The target is a helix-turn-helix transcriptional regulator from Sphingomonadaceae, and the sequence used may be one domain of the protein. The site combines helical surface with adjoining loops, and the binder is a nanobody. Structures and binding effects alike are computed here and would need testing at the bench.

Target sequence: MNKVADFDKNAIFAEEALVVDVQIFLNTLMHEKGVSRSDLAKAMGVSRARISQLFSDECTNLTVRLFARAAYALGEKVELDCDHFRLVRERSLSKAMGKAENVWPLWKHVEEEGDKELDVYHDKLLVFLGCEEMEVAA

Starting nanobody: QVQLVESGGGLVRTGGSLRLSCAASGSNLILAIFKWYRQAPGLQREWIATINVGGKVTYASSVEGRFTGSRENEETVYLYLNNLEPEDTAVYYCEVTVLYLHETYWGQGTQVTVSS

A model of the two together, with the target as the first chain:
């Protein structure tokens, strides 16, 4: 198989998978919270049709801004994560706590160099591990 | 700004029933989730039930089967307390979280007293 064609095919698959994952994420939140599409549209100040387009099989204008606004209206502040940042947090947590369990802070790491100072991680890890009260995200 | 008023508390005998109400007023209450809590003297506040935006209710195991929550509209929820026991004596509190505002409000509570 052509290595360039493999990249393009795999990248398109990852793009489509993420769009579907965002749609599932929002639908799951709406289901658990009992929020209809009409309710979401009202809260966001957009049309019902705009919300229907968001969940369409042919959604082509899902933007980061639209996703964030929808999640925020559902009471959630979305954070980015990936395997690299998850592993960095796990390593930092183990080093700071000795035998810390895999517990997920909602805060993301910025850059490895910018995040080498443990003060930011330490404060968020302490809140996440229950050493201080966690802030309630709406 | 949102204000909550609980009502419907009182004195009942063991085995009796009460209906508690929670009415929210103020800002438009779009995407509001209501929760019921109770607190007996000297004890920590105990979660009892959650009524989501669509009116689906989830219950703590300690009250499931005896208590029923319901949602009348965007602003008003009820908690039906059945087969009451002295251990149910507490101040009952309503909490509302308005999801898109990321804000949570509490009422002042309503006293429920169950006599032997």
């Amino acid at each position: 198989m052509n290595k360039v064609a493999d990249f393009d095919k795999n990248a398109i698959f990852a793009e489509e998978a993420l769009v579907v994952d965002v749609q599932i994420f929002l639908n799951t939140l709406m289901h658990e919270k009992g929020v209809s599409r009409s309710d979401l549209a009202k809260a966001m100040g957009v049309s019902r049709a705009r919300i229907s387009q968001l969940f369409s099989d042919e959604c082509t204008n899902l933007t980061v801004r639209l996703f964030a606004r929808a999640a925020y209206a559902l009471g959630e502040k979305v954070e980015l994560d990936c395997d690299h940042f998850r592993l960095v947090r796990e390593r930092s947590l183990s080093k700071a706590m000795g035998k810390a369990e895999n517990v997920w802070p909602l805060w993301k790491h910025v850059e490895e160099e910018g995040d080498k100072e443990l003060d930011v991680y330490h404060d968020k890890l302490l809140v996440f591990l229950g050493c201080e009260e966690m802030e309630v995200a709406a | 700004q949102v204000q909550l008023v609980e009502s419907g508390g009182g004195l009942v005998r063991t085995g009796g029933s009460l209906r508690l109400s929670c009415a929210a007023s103020g800002s438009n209450l779009i995407l509001a989730i209501f929760k019921w809590y109770r607190q007996a003297p000297g004890l920590q506040r105990e979660w009892i039930a959650t009524i989501n935006v669509g009116g689906k209710v989830t219950y703590a195991s300690s009250v499931e089967g005896r208590f029923t929550g319901s949602r009348e509209n965007e602003e008003t929820v009820y908690l039906y307390l059945n087969n009451l026991e002295p251990e149910d004596t507490a101040v009952y509190y309503c909490e509302v979280t308005v999801l898109y505002l990321h804000e949570t409000y509490w009422g002042q509570g309503t006293q429920v007293t169950v006599s032997s």

Numbering is sequential along each chain and follows no antibody scheme. On the target, helices supply H31, E32, K33, D39, K42, A43, Y72, A73 and L74, while loops supply G34, V35, G75, E76 and K77. The nanobody initially meets this site through I30, L31 and I33 in CDR1, N52, V53 and G54 in CDR2, and L99, Y100 and H102 in CDR3. All substitutions are in the nanobody. Each mutant is made from and compared with the incumbent, the best design so far.

## Mutant 1

With L31M and Y100D, predicted affinity rises. In CDR1, methionine keeps leucine's contacts with target V35, D39 and A43 and also reaches L74, perhaps because its unbranched chain is more flexible. In CDR3, aspartate preserves tyrosine's contacts with target A43 and A73, including the main-chain hydrogen bond to A73, so the ring seems dispensable. Both substitutions are carried forward, though their contributions cannot be separated.

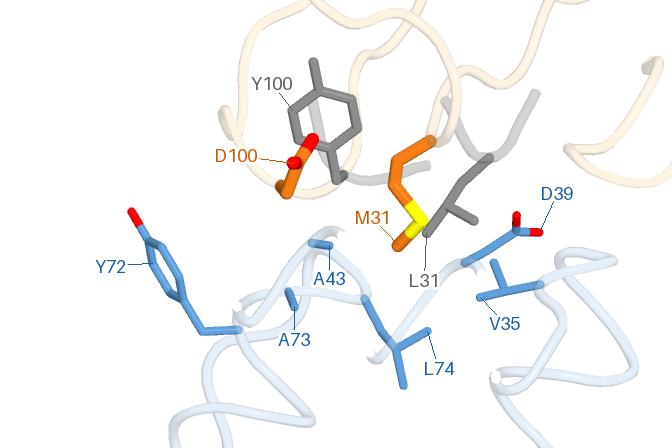
L31M and Y100D near target V35, D39, A43, A73 and L74, with old side chains gray, new ones orange and target residues blue. Dashes in these pictures mark polar contacts in a single prediction; a bond that most other predictions lack is treated as absent in the text.

## Mutant 2

Y59A with L99R ranks far worse. Binder Y59 in CDR2 has no persistent contact, whereas L99 lies against target K33, L74 and G75. The mutant cannot be placed reliably, but a positive charge beside a lysine and a leucine is a plausible liability. The incumbent stays.

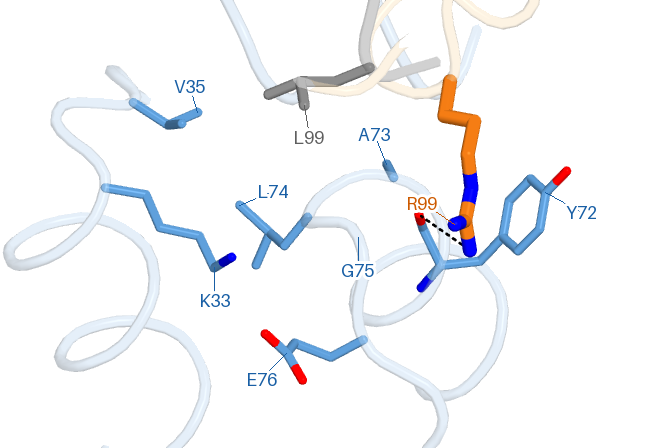
L99R beside target K33, L74 and G75.

## Mutant 3

N52Q and L99W together are predicted to be very harmful, and neither is kept. Binder N52 in CDR2 hydrogen-bonds to the backbone of target E32 and touches K33. Glutamine may be too long for that geometry, and tryptophan too bulky for leucine's place by target L74. No dependable pose is available to check either idea.

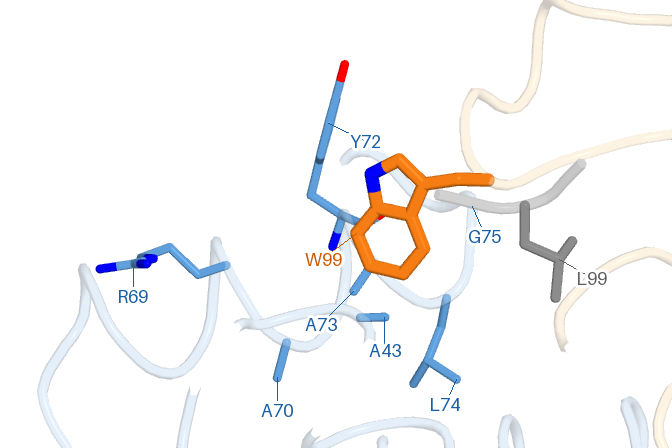
L99W laid onto the incumbent's pose, near target Y72, A73, L74 and G75.

## Mutant 4

The mutant carrying I30F, V57T and V98I is expected to be a stronger binder and becomes the incumbent. Binder I30 touches target D39 and K42; phenylalanine keeps both and adds A43, although binder M31 loses target L74. The broad ring may cover this helix face better. Positions 57 in CDR2 and 98 in CDR3 make no lasting contact before or after, but indirect contributions remain possible.

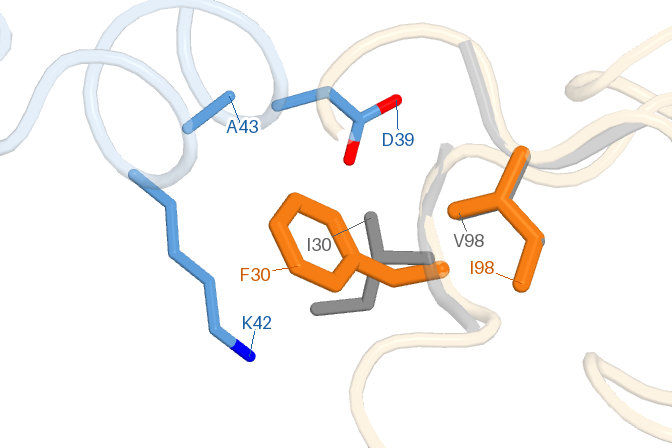
I30F and V98I, with target D39, K42 and A43.

## Mutant 5

Predicted affinity falls sharply with F30T and M31F, which are discarded. Threonine offers little of the surface that binder F30 lays over target D39, K42 and A43, and a rigid ring may not fit where M31 meets target V35 and A43. The pose is uncertain, so both explanations are tentative.

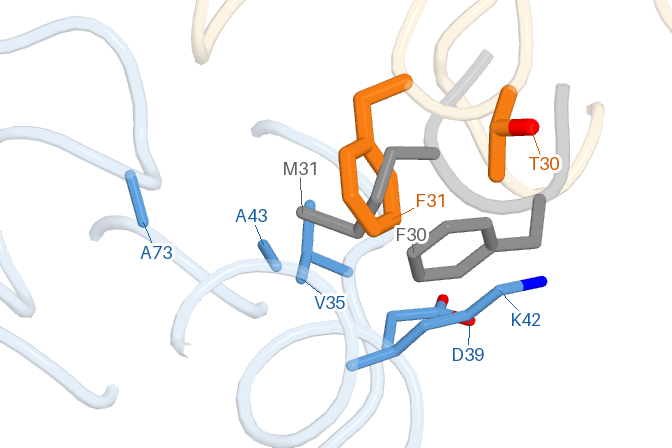
M31F and F30T near target V35, D39, K42 and A43.

## Mutant 6

Combining M31Y, L99Y and H102W ranks far below the incumbent, which is retained. Binder H102 in CDR3 hydrogen-bonds to the backbone of target Y72 and rests against Y72, G75, E76 and K77. Enlarging it along with the interface residues at 31 and 99 could crowd the site, though the mutant yields no trustworthy pose.

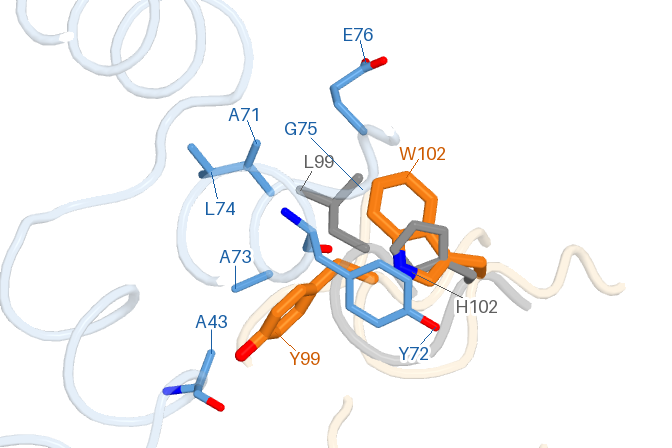
L99Y and H102W laid onto the incumbent's pose, near target Y72, L74, G75 and E76.

## Mutant 7

F30Q, T50Y and N52E are expected to give a much weaker binder and are not adopted. Its placement is unresolved. Glutamate cannot ordinarily donate a hydrogen bond as binder N52 can, and may be repelled by target E32. The mutant also loses the F30 ring and adds bulk at CDR2 position 50, previously clear of the target.

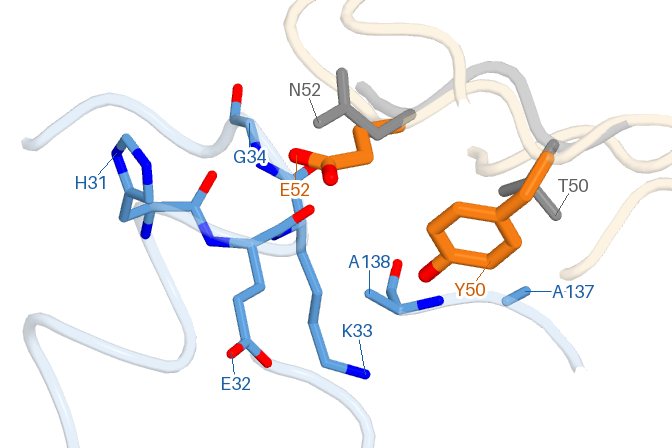
N52E and T50Y laid onto the incumbent's pose, with target H31, E32, K33 and G34.

## Mutant 8

F30L with D100F ranks worse, leaving the incumbent in place. Leucine holds target K42 and A43 but lets go of D39, and binder M31 trades target A43 for L74. Phenylalanine at 100 reproduces aspartate's contacts and main-chain bond. The visible losses thus lie in CDR1, though a cost at 100 is not excluded.

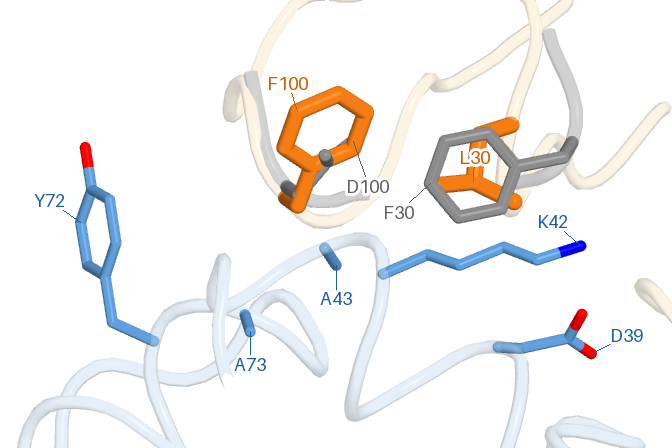
D100F and F30L near target D39, K42, A43 and A73.

## Mutant 9

L29F and D100N are jointly predicted to be helpful, and both enter the incumbent. CDR1 position 29 has no sustained target contact with either side chain. Asparagine at 100 keeps target A43 and A73 and the main-chain bond. The contacts do not explain the gain; removing a charge beside alanines, or reshaping CDR1, might contribute.

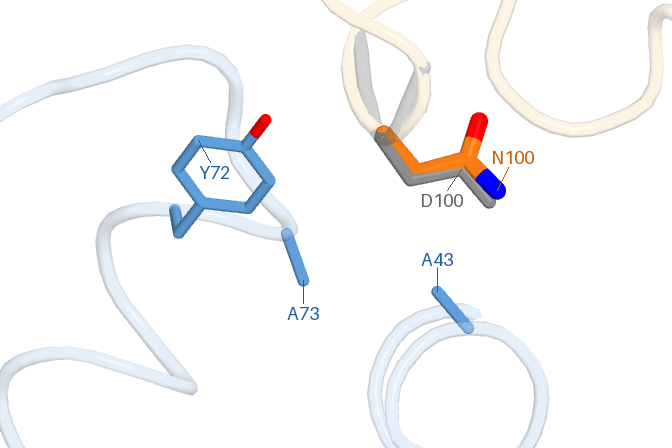
D100N beside target A43, Y72 and A73.

## Mutant 10

F30T paired with H102R ranks much worse and is dropped. No reliable pose emerges. Threonine again removes the ring covering target D39, K42 and A43. Arginine could pair with target E76, but it would also neighbor K77 and may not reproduce histidine's fit against Y72.

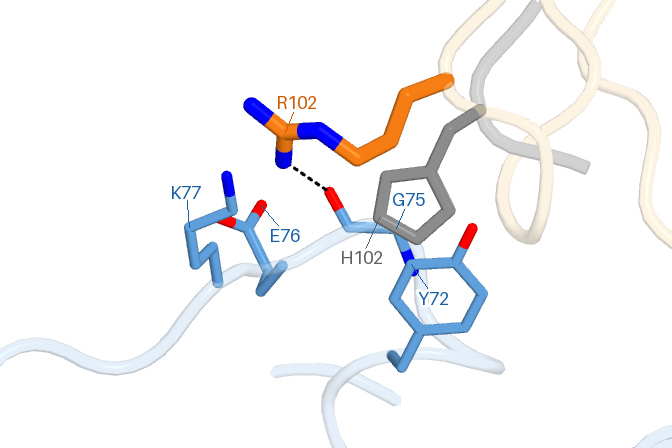
H102R near target Y72, G75, E76 and K77.

## Mutant 11

With V53A and H102G, predicted affinity drops steeply, and the incumbent stands. Binder V53 in CDR2 touches target G34 and V35 while its main chain bonds to that of K33. Alanine trims this nonpolar surface, and glycine removes the side chain lying along target Y72, G75, E76 and K77. Lost packing is a likely cause, although the pose is too uncertain to show it.

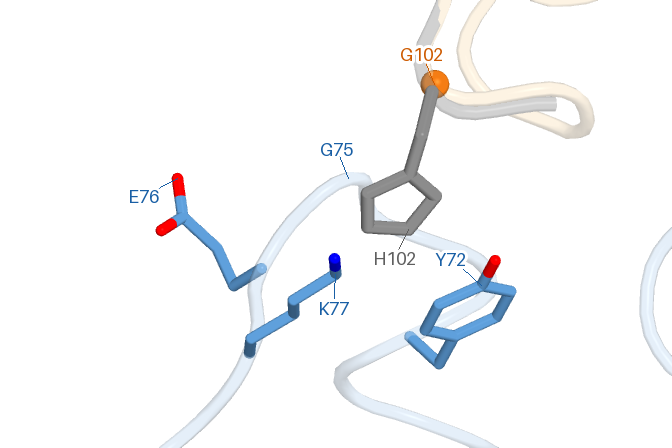
H102G laid onto the incumbent's pose, with target Y72, G75, E76 and K77.

## Mutant 12

N52W and H102N are predicted to be strongly harmful as a pair and are set aside. Tryptophan still touches target K33 but loses the bond to the E32 backbone, which binder K56 takes up. Asparagine at 102 keeps its contact and hydrogen bond with target Y72 but gives up G75, E76 and K77, and binder N100 no longer rests against target A73. Keeping hydrogen bonds appears insufficient when the surrounding packing is lost.

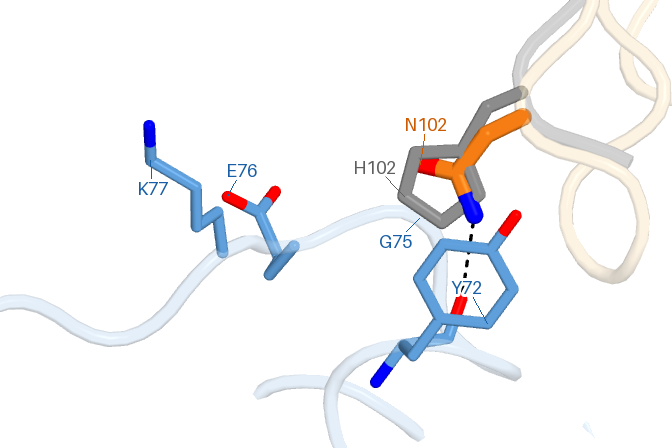
H102N beside target Y72, G75, E76 and K77.

## Mutant 13

A much weaker binder is expected from G54R with L99F, so neither is retained. Arginine in CDR2 touches target G34 but loses glycine's main-chain bond to it. Phenylalanine keeps leucine's partners, target K33, L74 and G75. Elsewhere, binder V53 exchanges its packing with target V35 for K33, I33 loses target K33, and N100 loses packing with target A73. Either larger side chain could be displacing the loops.

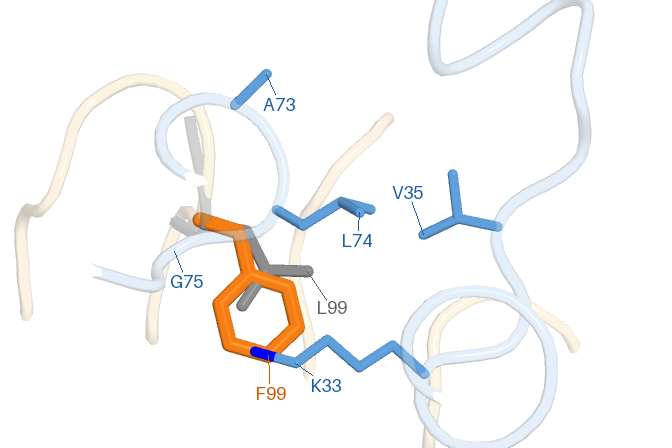
L99F near target K33, V35, L74 and G75.

## Mutant 14

F30M plus N100S ranks far worse, and the incumbent is unchanged. Methionine retains target K42 but loses D39 and A43. Serine touches target A73 but loses A43 and the main-chain bond preserved by tyrosine, aspartate, phenylalanine and asparagine. Both positions withdraw from A43, which may loosen the hold on that helix.

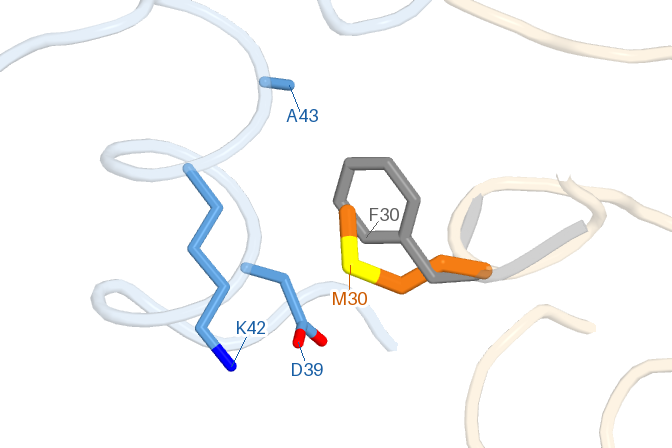
F30M beside target D39, K42 and A43.

## Mutant 15

Predicted affinity falls with F30Y and L99I, and neither is carried forward. Tyrosine keeps the ring's contacts and adds a hydrogen bond to the backbone of target A43. Isoleucine holds target L74 but loses K33 and G75. Branching closer to the backbone may spoil the fit at 99, although tyrosine is not tested alone.

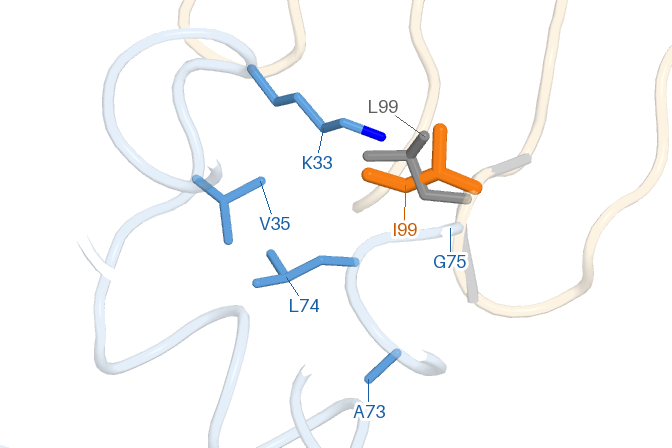
L99I near target K33, L74 and G75.

## Mutant 16

T50N, G54D and L99A rank below the incumbent, which remains. Position 50 stays out of contact. Aspartate at 54 preserves the main-chain bond to target G34 and leans against that residue, while binder V53 loses its own G34 contact. Alanine at 99 gains a main-chain bond to target G75 but gives up leucine's packing with K33, L74 and G75, probably a poor exchange.

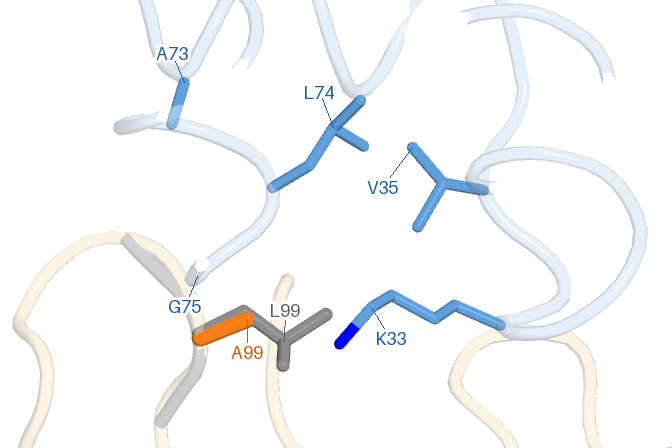
L99A near target K33, L74 and G75.

## Mutant 17

T50I with V53S is expected to be a weaker binder and is not kept. Position 50 again forms no stable contact. Serine preserves the main-chain bond to target K33 but loses G34 and V35, and binder N100 loses packing with target A73. A small polar side chain seems a poor replacement for valine beside V35.

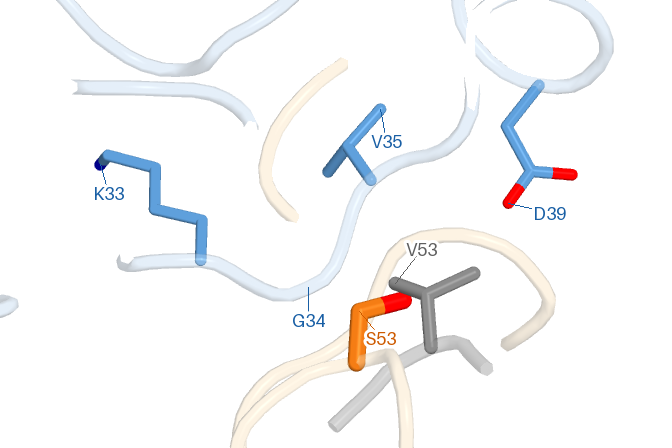
V53S near target K33, G34 and V35.

## Final design and site preferences

The best design is mutant 9, which carries L29F, I30F, L31M, V57T, V98I and Y100N. It ranks far better than the start, and its interface is modelled with confidence.

Final nanobody: QVQLVESGGGLVRTGGSLRLSCAASGSNFFMAIFKWYRQAPGLQREWIATINVGGKTTYASSVEGRFTGSRENEETVYLYLNNLEPEDTAVYYCEVTILNLHETYWGQGTQVTVSS

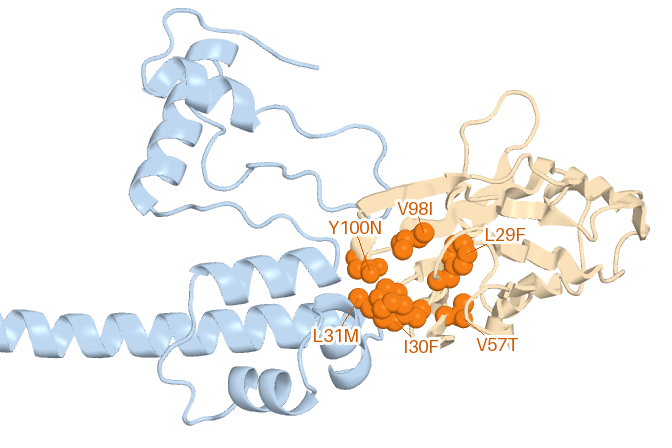
The final complex, with the target pale blue, the nanobody pale orange and side chains that differ from the start as orange spheres.

Because every mutant combines substitutions, preferences at single positions are inferences. In CDR1, the predictions favor phenylalanine at 30 across target D39, K42 and A43, and a flexible, nonpolar methionine at 31 against target V35, D39 and A43. Binder I33 contacts target K33 but is never varied.

In CDR2, they favor a short hydrogen-bond donor, asparagine, at 52 for the backbone of target E32, and valine at 53 against target G34 and V35. Glycine is retained at 54, and the main chain at 53 and 54 pairs with target K33 and G34.

In CDR3, they favor leucine at 99 against target K33, L74 and G75, and histidine at 102 to bond to target Y72 and cover G75, E76 and K77. Position 100 accepts varied side chains while keeping its main-chain bond to target A73, with asparagine in the best design.

The predictions argue against nonaromatic residues at 30, rings at 31, longer side chains at 52, smaller ones at 53, arginine at 54, serine at 100, and the replacements tried for L99 and H102. Across the site, they favor preserving close packing together with the backbone hydrogen bonds.